# Reviewing a nanobody against a CENP-V/GFA domain protein

The binder covers a patch of strands and loops on a CENP-V/GFA domain-containing protein from Alphaproteobacteria. This surface mixes hydrophobic side chains with lysine and arginine, and takes in the target's proline-rich C-terminal tail.

Target sequence: MAAETTAQHSQTGGCYCGKVRYAITERPLVKGQCHCRACQYMAGGAPQYFLLVPPTGFAWTRGRPASYQRQDVPNSVTRQFCPECGTQLVTRRQDNPAIVVKVGTLDDASRFSPRVAICHAQAQPFHHVPDGVPIFDDLPPG

Starting nanobody, 112 residues: EVQLVESGGGLVQAGGSLRLSCVASGITFNLYAMAWYRQPPGNERDWVATILGGSTKYADSVKGRFTVSRDNAKNTLYLQMNSLEPEDTATYYCWDFSLEIWGQGTLVTVSS

Computed backbone of the complex, before any changes:
């Protein structure tokens, strides 16, 4: 194993009320922002800032989230949130086992910088993509 | 120590082709999100292409001429460059979005 340690990639987070918590113990595969309409609904109109985390690097450490999966749309994602306070915590795609962690739920999000923008065809005029960040119109396949 | 090493650069005539490779060493890792950049002599690095999952995106200046691909079994990212033009002369770098590191670069010179 290279010289990287769990502490170098360790991040923690949870919901607003503290009842549901998680830990990230591996390097994210992607740091990005998603502009799709579903993410806009979940983020109050903003792009959804996310970390894509290998499933082996994610664990719930307190409580259990509730789940929602839209049944009238094929290949819909599962959205996990705190049943007490409503905080959207993670999204799970059917075609990719990696965990989509919502950046706003990190205990320390101050070092986050998005490196890719996806689903930008659905972006609102007031959404911002930082200079130099590549933009994809759609969701990349799994 | 984890490193990205580019290779395949060289001198080529306009209209020619080259294939660049970027090999990840040190550990096995996922090539899920990677990019190619290039730095023309005396200028800043310019984005060339990105591969993200199964999707690719290209700068307008290289669309239709360059193709990015990857071989996860070999931990290698490729850039196939066809119909090369003198303005493609640059040092080409690969970038990994997960590791957030650059390779050392490989020089491509396209003569008229």
């Amino acid at each position: 194993m290279a010289a990287e340690t769990t502490a170098q990639h360790s991040q923690t987070g949870g919901c607003y009320c503290g009842k549901v918590r998680y830990a990230i113990t591996e390097r994210p595969l992607v740091k990005g922002q998603c502009h799709c309409r579903a993410c806009q609904y979940m983020a109050g109109g903003a792009p959804q800032y996310f970390l894509l985390v290998p499933p082996t690097g994610f664990a719930w450490t307190r409580g259990r989230p509730a789940s929602y999966q839209r049944q009238d749309v094929p290949n819909s994602v599962t959205r996990q949130f705190c049943p007490e306070c409503g905080t959207q915590l993670v999204t799970r795609r059917q075609d990719n086992p990696a965990i989509v962690v919502k950046v706003g739920t990190l205990d320390d999000a101050s070092r986050f910088s998005p490196r890719v923008a996806i689903c930008h065809a659905q972006a609102q005029p007031f959404h911002h993509v930082p200079d130099g960040v590549p933009i994809f119109d759609d969701l990349p396949p799994g | 120590e984890v490193q990205l090493v580019e290779s395949g650069g060289g001198l080529v005539q306009a209209g020619g082709s080259l294939r660049l490779s970027c090999v990840a060493s040190g550990i096995t890792f996922n090539l899920y999100a990677m990019a190619w950049y290039r730095q023309p002599p005396g200028n800043e690095r310019d984005w060339v292409a990105t591969i993200l999952g199964g999707s690719t995106k290209y700068a307008d200046s290289v669309k239709g001429r360059f193709t990015v691909s990857r071989d996860n079994a070999k931990n290698t990212l490729y850039l196939q460059m066809n119909s090369l033009e003198p303005e493609d002369t640059a040092t080409y770098y690969c970038w990994d979005f997960s590791l957030e590191i650059w390779g050392q670069g490989t020089l491509v010179t396209v003569s008229s």

All structures and outcomes here are computed rather than measured, and real binding may differ. Numbering runs sequentially along each chain and follows no antibody scheme.

At the start, the binder's CDR1 loop lies against target L29, V30 and L52. CDR2 follows the tail from I135 to P141, while CDR3 reaches target residues including R27, K31 and R115. Each candidate is built from the incumbent, the best design so far, and compared with it.

## Candidate 1: S98Q

Binder S98, in CDR3, hydrogen-bonds to the backbone of target P28 and rests against L29. With glutamine here, predicted binding improves greatly over the starting design, and S98Q is kept.

Q98 bonds to the backbone of target R27 instead and lies along R27, P28 and L29. Elsewhere, binder Y32 gains a hydrogen bond to the target's G142 backbone, and binder F97 meets target V116. Glutamine's length probably lets it cover more of this loop while still offering a polar group to the backbone.

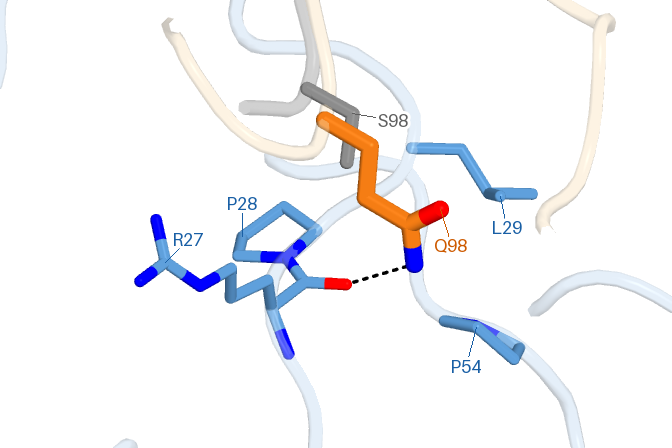
S98Q beside target R27, P28, L29 and P54, with the old side chain in gray, the new one in orange and target residues in blue. In every panel, a dashed line is a polar contact in that particular model; the text goes by what most predictions agree on, which may be fewer bonds.

## Candidate 2: K57A

In CDR2, binder K57 hydrogen-bonds to the backbone of target I135 and contacts F136. Incorporating K57A is expected to boost affinity, so it joins the incumbent.

A57 keeps the F136 contact and gives up the hydrogen bond. That bond may not repay the cost of confining a flexible, charged side chain beside a hydrophobic ring.

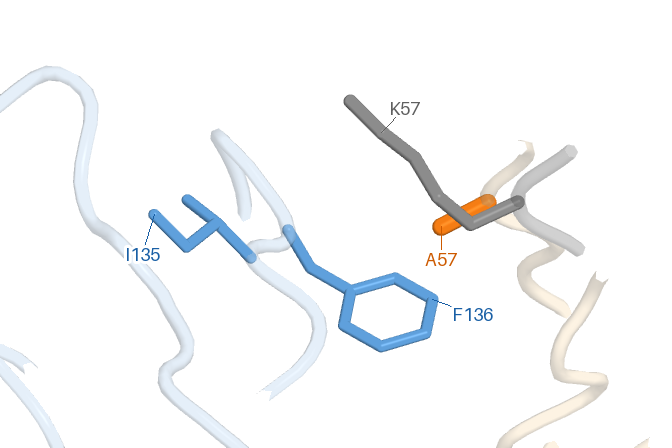
K57A with target I135 and F136.

## Candidate 3: L52F and Q98F

Binder L52, in CDR2, sits among target V30, V116, F136 and P140, while binder Q98 holds the target's R27–L29 stretch. Replacing both with phenylalanine is predicted to be strongly destabilizing for binding, and the incumbent stays.

The binder cannot be placed reliably, so its new contacts are unknown. Crowding at position 52 and loss of the glutamine's hydrogen bond are both plausible, but this pair cannot separate them.

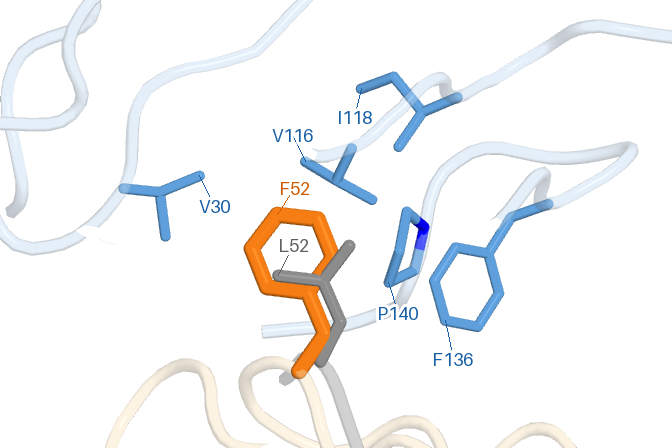
L52F among target V30, V116, I118, F136 and P140.

## Candidate 4: S55V and Q98V

Binder S55, in CDR2, touches target F136 and P140, and binder Q98 bonds to the target's R27 backbone. Modelled with the target, the double valine variant appears to be a much weaker binder and is dropped.

No dependable arrangement of the complex emerges. Valine branches close to the backbone and its side chain cannot hydrogen-bond, which could matter at either site.

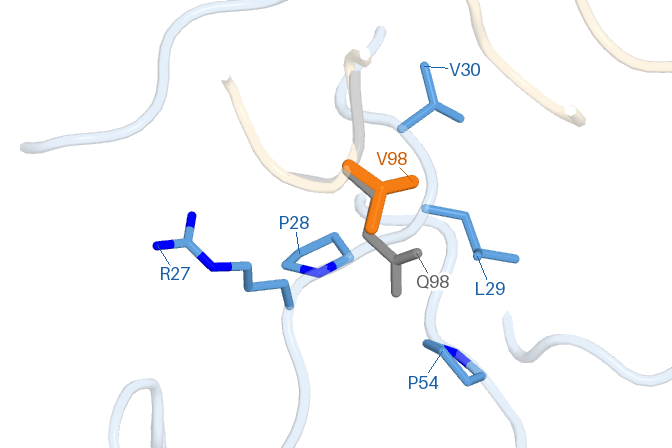
Q98V laid onto the earlier design's pose, near target R27, P28, L29 and V30.

## Candidate 5: G54Q

Binder G54, in CDR2, forms a backbone-to-backbone hydrogen bond with target P141. Adding G54Q should make binding far weaker, so glycine remains.

Q54 rests against P141 without that bond. Binder Y32 also loses its bond to target G142, and binder Q98 its contact with target P28. Glycine allows close approaches and backbone angles that other residues resist, and the bond may depend on this.

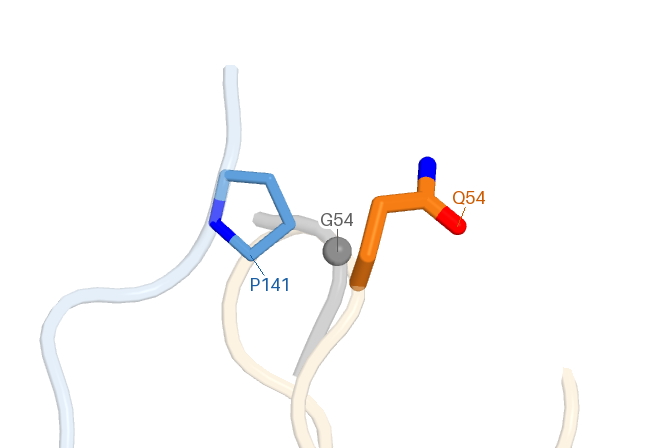
G54Q next to target P141.

## Candidate 6: L52F and S55T

Binder L52 and S55 both contact target F136 and P140, with the leucine also reaching V30 and V116. The computed verdict on enlarging both is sharply reduced binding, and neither replacement is kept.

The prediction settles on no trustworthy binding position. Extra bulk may keep CDR2 from fitting against the tail, though this candidate alone cannot show which replacement is responsible.

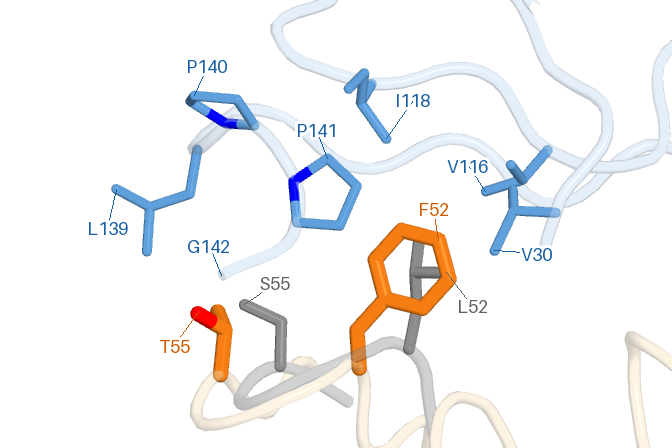
L52F and S55T with target V30, V116, I118 and L139 through G142.

## Candidate 7: G54D

Aspartate replaces binder G54, the backbone partner of target P141. Relative to the incumbent, predicted binding deteriorates severely, and the candidate is set aside.

D54 only grazes target P141 and G142, and the backbone bond is gone. Binder T50, L52 and S55 lose contact with target P134, V116 and F136, respectively. Even a short side chain here seems to unseat much of CDR2.

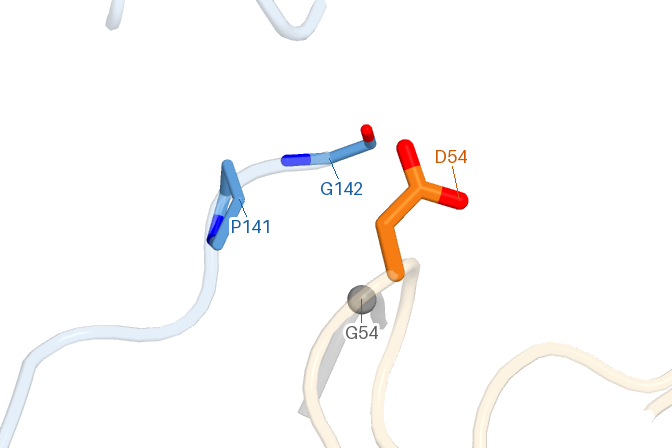
G54D near target P141 and G142.

## Candidate 8: G54I

Hydrophobic isoleucine takes the place of the same glycine, which bonds to target P141. Incorporating G54I is predicted to reduce affinity greatly, leaving the incumbent in place.

I54 touches P141 but lacks the backbone bond, and binder L52 parts from target V116. Polar, charged and hydrophobic replacements all lose this bond, which suggests that the difficulty is having a side chain at all.

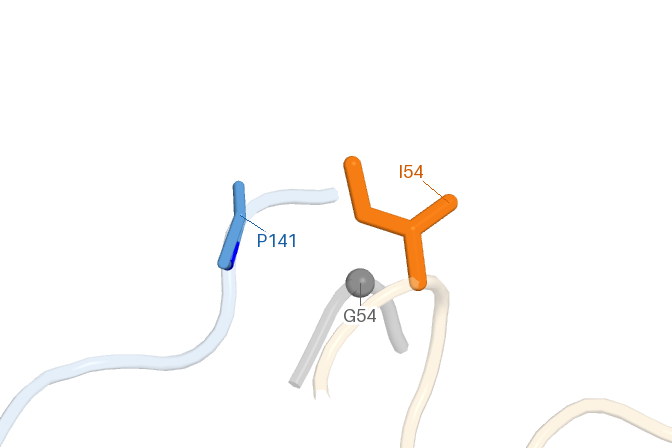
G54I alongside target P141.

## Candidate 9: L52F

Phenylalanine alone now replaces binder L52, which nestles among target V30, V116, F136 and P140. The replacement is computed to be highly destabilizing for binding, so leucine stays.

Again the binder has no reliable placement. The rigid ring probably fits poorly in a space that suits leucine. L52F is enough to account for candidates 3 and 6, leaving the separate effects of Q98F and S55T unknown.

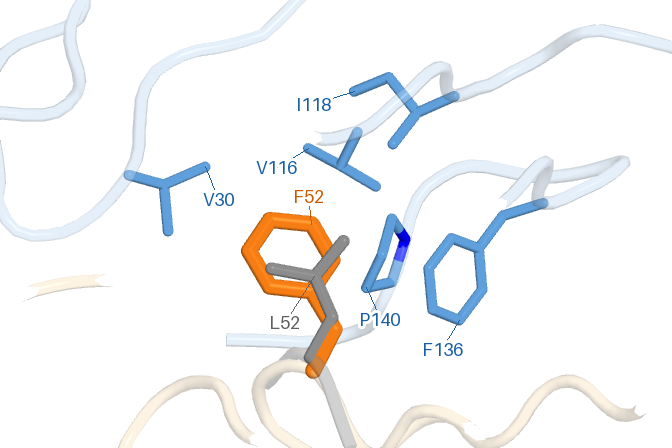
L52F with target V30, V116, I118, F136 and P140.

## Candidate 10: Q98A

Binder Q98 lies along target R27, P28 and L29 and bonds to the R27 backbone. The modelled Q98A variant looks like a far weaker binder and is not carried forward.

A98 reaches only L29. The bond from binder Y32 to target G142 and the contact of binder F97 with target V116, both gained with glutamine, disappear. This reversal suggests that Q98 helps seat neighbouring parts of the binder.

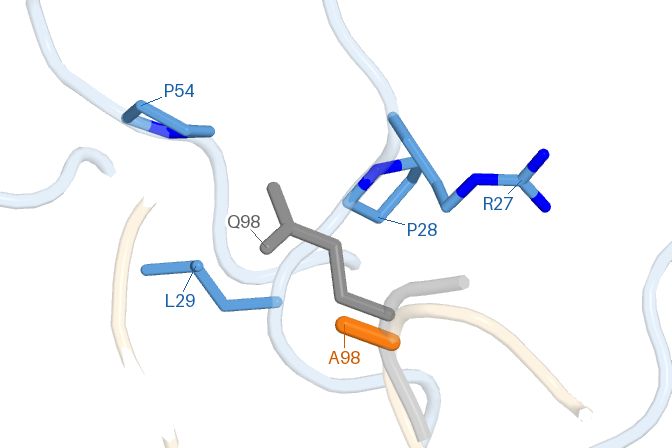
Q98A beside target R27, P28, L29 and P54.

## Candidate 11: T50R

Binder T50, in CDR2, lies against target P134 and F136. Introducing arginine should weaken binding considerably, and threonine is retained.

The complex is too uncertain for contacts to be read. A long, charged side chain probably has neither room nor a suitable partner against these nonpolar rings.

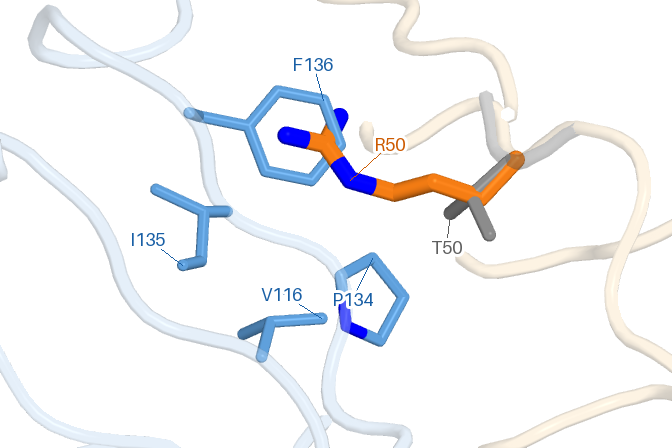
T50R laid onto the earlier design's pose, with target V116, P134, I135 and F136.

## Candidate 12: F29Y and F97Y

Binder F29, in CDR1, has no consistent target contact, while binder F97, in CDR3, meets target R115 and V116. The predicted verdict on making both tyrosine is improved binding, and the pair enters the incumbent.

Y97 keeps those contacts and adds target V30, whereas Y29 still has no steady partner. Tyrosine preserves the ring and adds a hydroxyl, which may suit the partly polar surroundings of position 97. Neither replacement is tested alone, so the gain belongs to the pair.

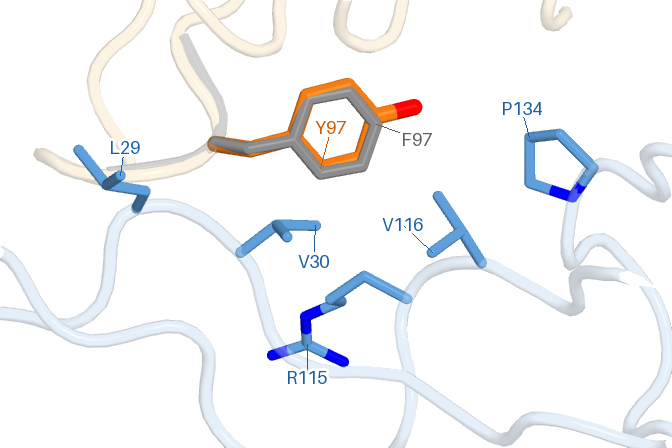
F97Y among target L29, V30, R115, V116 and P134.

## Candidate 13: T56G and L99Y

Binder T56, in CDR2, only brushes target F136, and binder L99, in CDR3, does the same to target R27. Relative to the incumbent, modelled binding improves, and both replacements are carried forward.

G56 remains marginal, but Y99 settles against R27, and binder Y32 gains contact with target L29 and V30. An aromatic face can lie well along arginine, and glycine may relax CDR2. Either could contribute.

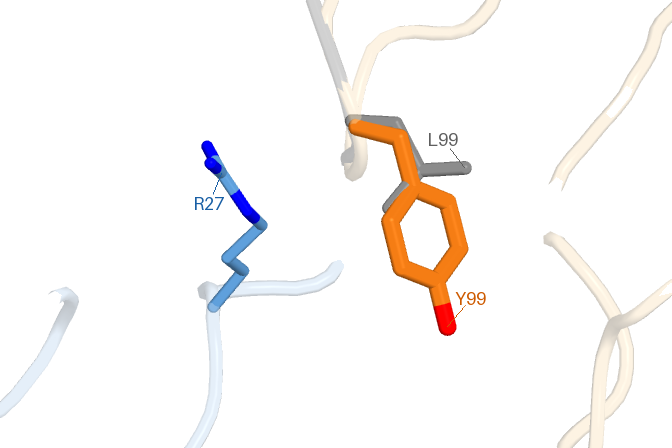
L99Y beside target R27.

## Candidate 14: L52W and Y97M

Binder L52 contacts target V30, V116, F136 and P140, and binder Y97 now touches target V30 and R115. Incorporating L52W and Y97M is expected to cut affinity steeply, so the incumbent stands.

M97 keeps the tyrosine's partners, while W52 gains target F50 and I118 but leaves F136. The hydrogen bonds from binder Y32 and G54 to the tail vanish, as does the contact of binder A33 with target V30. Tryptophan may displace the tail, consistent with the apparent size limit at position 52, though Y97M could share the blame.

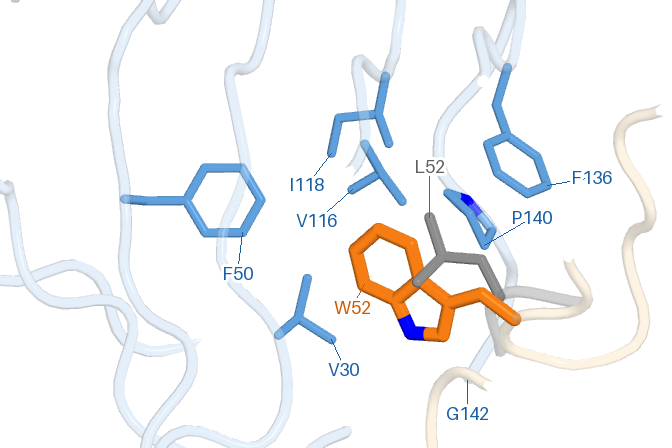
L52W among target V30, F50, V116, I118, F136 and P140.

## Candidate 15: A57Y

Binder A57 sits against target F136. Tyrosine here is predicted to destabilize binding severely, and alanine is kept.

No credible placement is available to explain the loss. Since alanine also outperforms lysine, this position probably favors a small side chain.

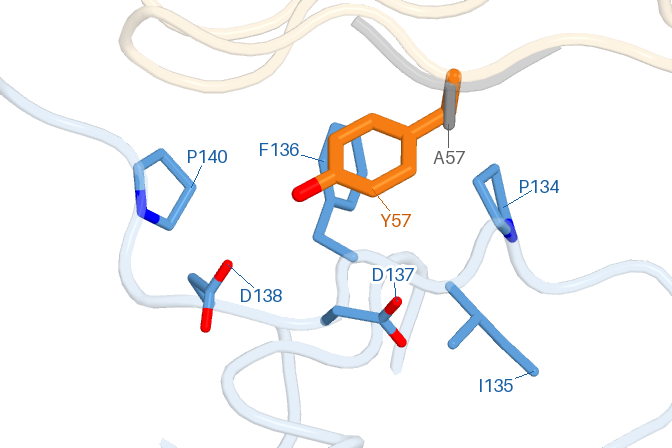
A57Y laid onto the earlier design's pose, near target P134 through D138 and P140.

## Candidate 16: W95E

Binder W95, at the base of CDR3, makes only glancing contact with target R115. The modelled W95E variant seems about the same as a binder, so the incumbent keeps tryptophan.

E95 forms a salt bridge with R115, and binder Y37 gains a hydrogen bond to it, but binder E100 loses its own bridge to that arginine. Binder Y97 also trades target V30 for V116. The gains and losses apparently cancel.

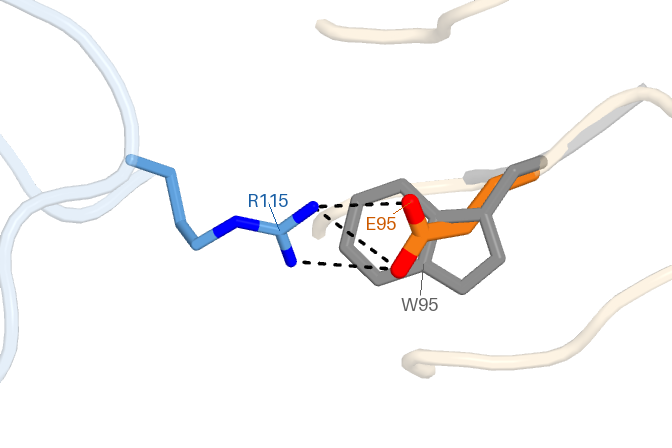
W95E next to target R115.

## The resulting design

The best design overall is candidate 13, carrying F29Y, T56G, K57A, F97Y, S98Q and L99Y. It is predicted to bind far better than the start, and its interface is modelled with confidence. In this complex, binder Y29 also contacts target L29 and P55.

Final sequence: EVQLVESGGGLVQAGGSLRLSCVASGITYNLYAMAWYRQPPGNERDWVATILGGSGAYADSVKGRFTVSRDNAKNTLYLQMNSLEPEDTATYYCWDYQYEIWGQGTLVTVSS

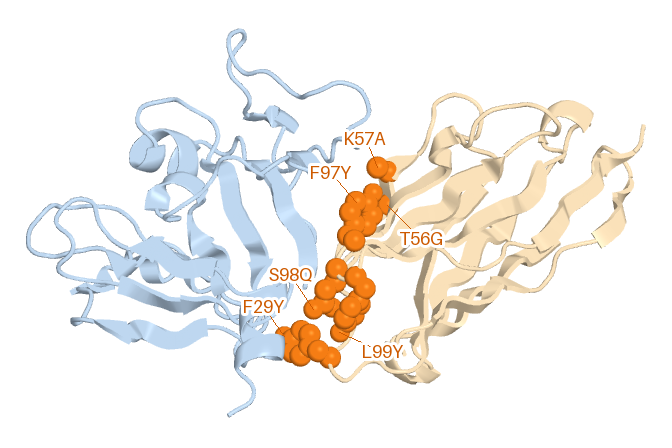
The whole final complex, with the target in pale blue, the binder in pale orange and side chains that differ from the start as orange spheres.

## What this target wants from a binder

Along the target's tail, the predictions favor a compact CDR2. That means glycine at binder position 54 for the backbone bond to target P141, leucine at 52 for the hydrophobic cluster, and alanine at 57 beside target F136. Binder T50 and S55 add close contacts, framework W47 meets target P134, and binder Y32 links target V30 and its neighbours to the terminal G142.

In CDR3, they favor glutamine at 98, long and polar enough to bond to the target's R27 backbone. Tyrosines at 97 and 99 appear to suit target R115 and R27, although each is supported only as part of a pair. Binder E100 supplies a negative charge for target K31 and R115, and another acid at 95 brings no predicted gain.

The replacements to avoid, on these predictions, are a side chain at 54, an aromatic ring at 52, bulk at 57, arginine at 50 and a short residue at 98.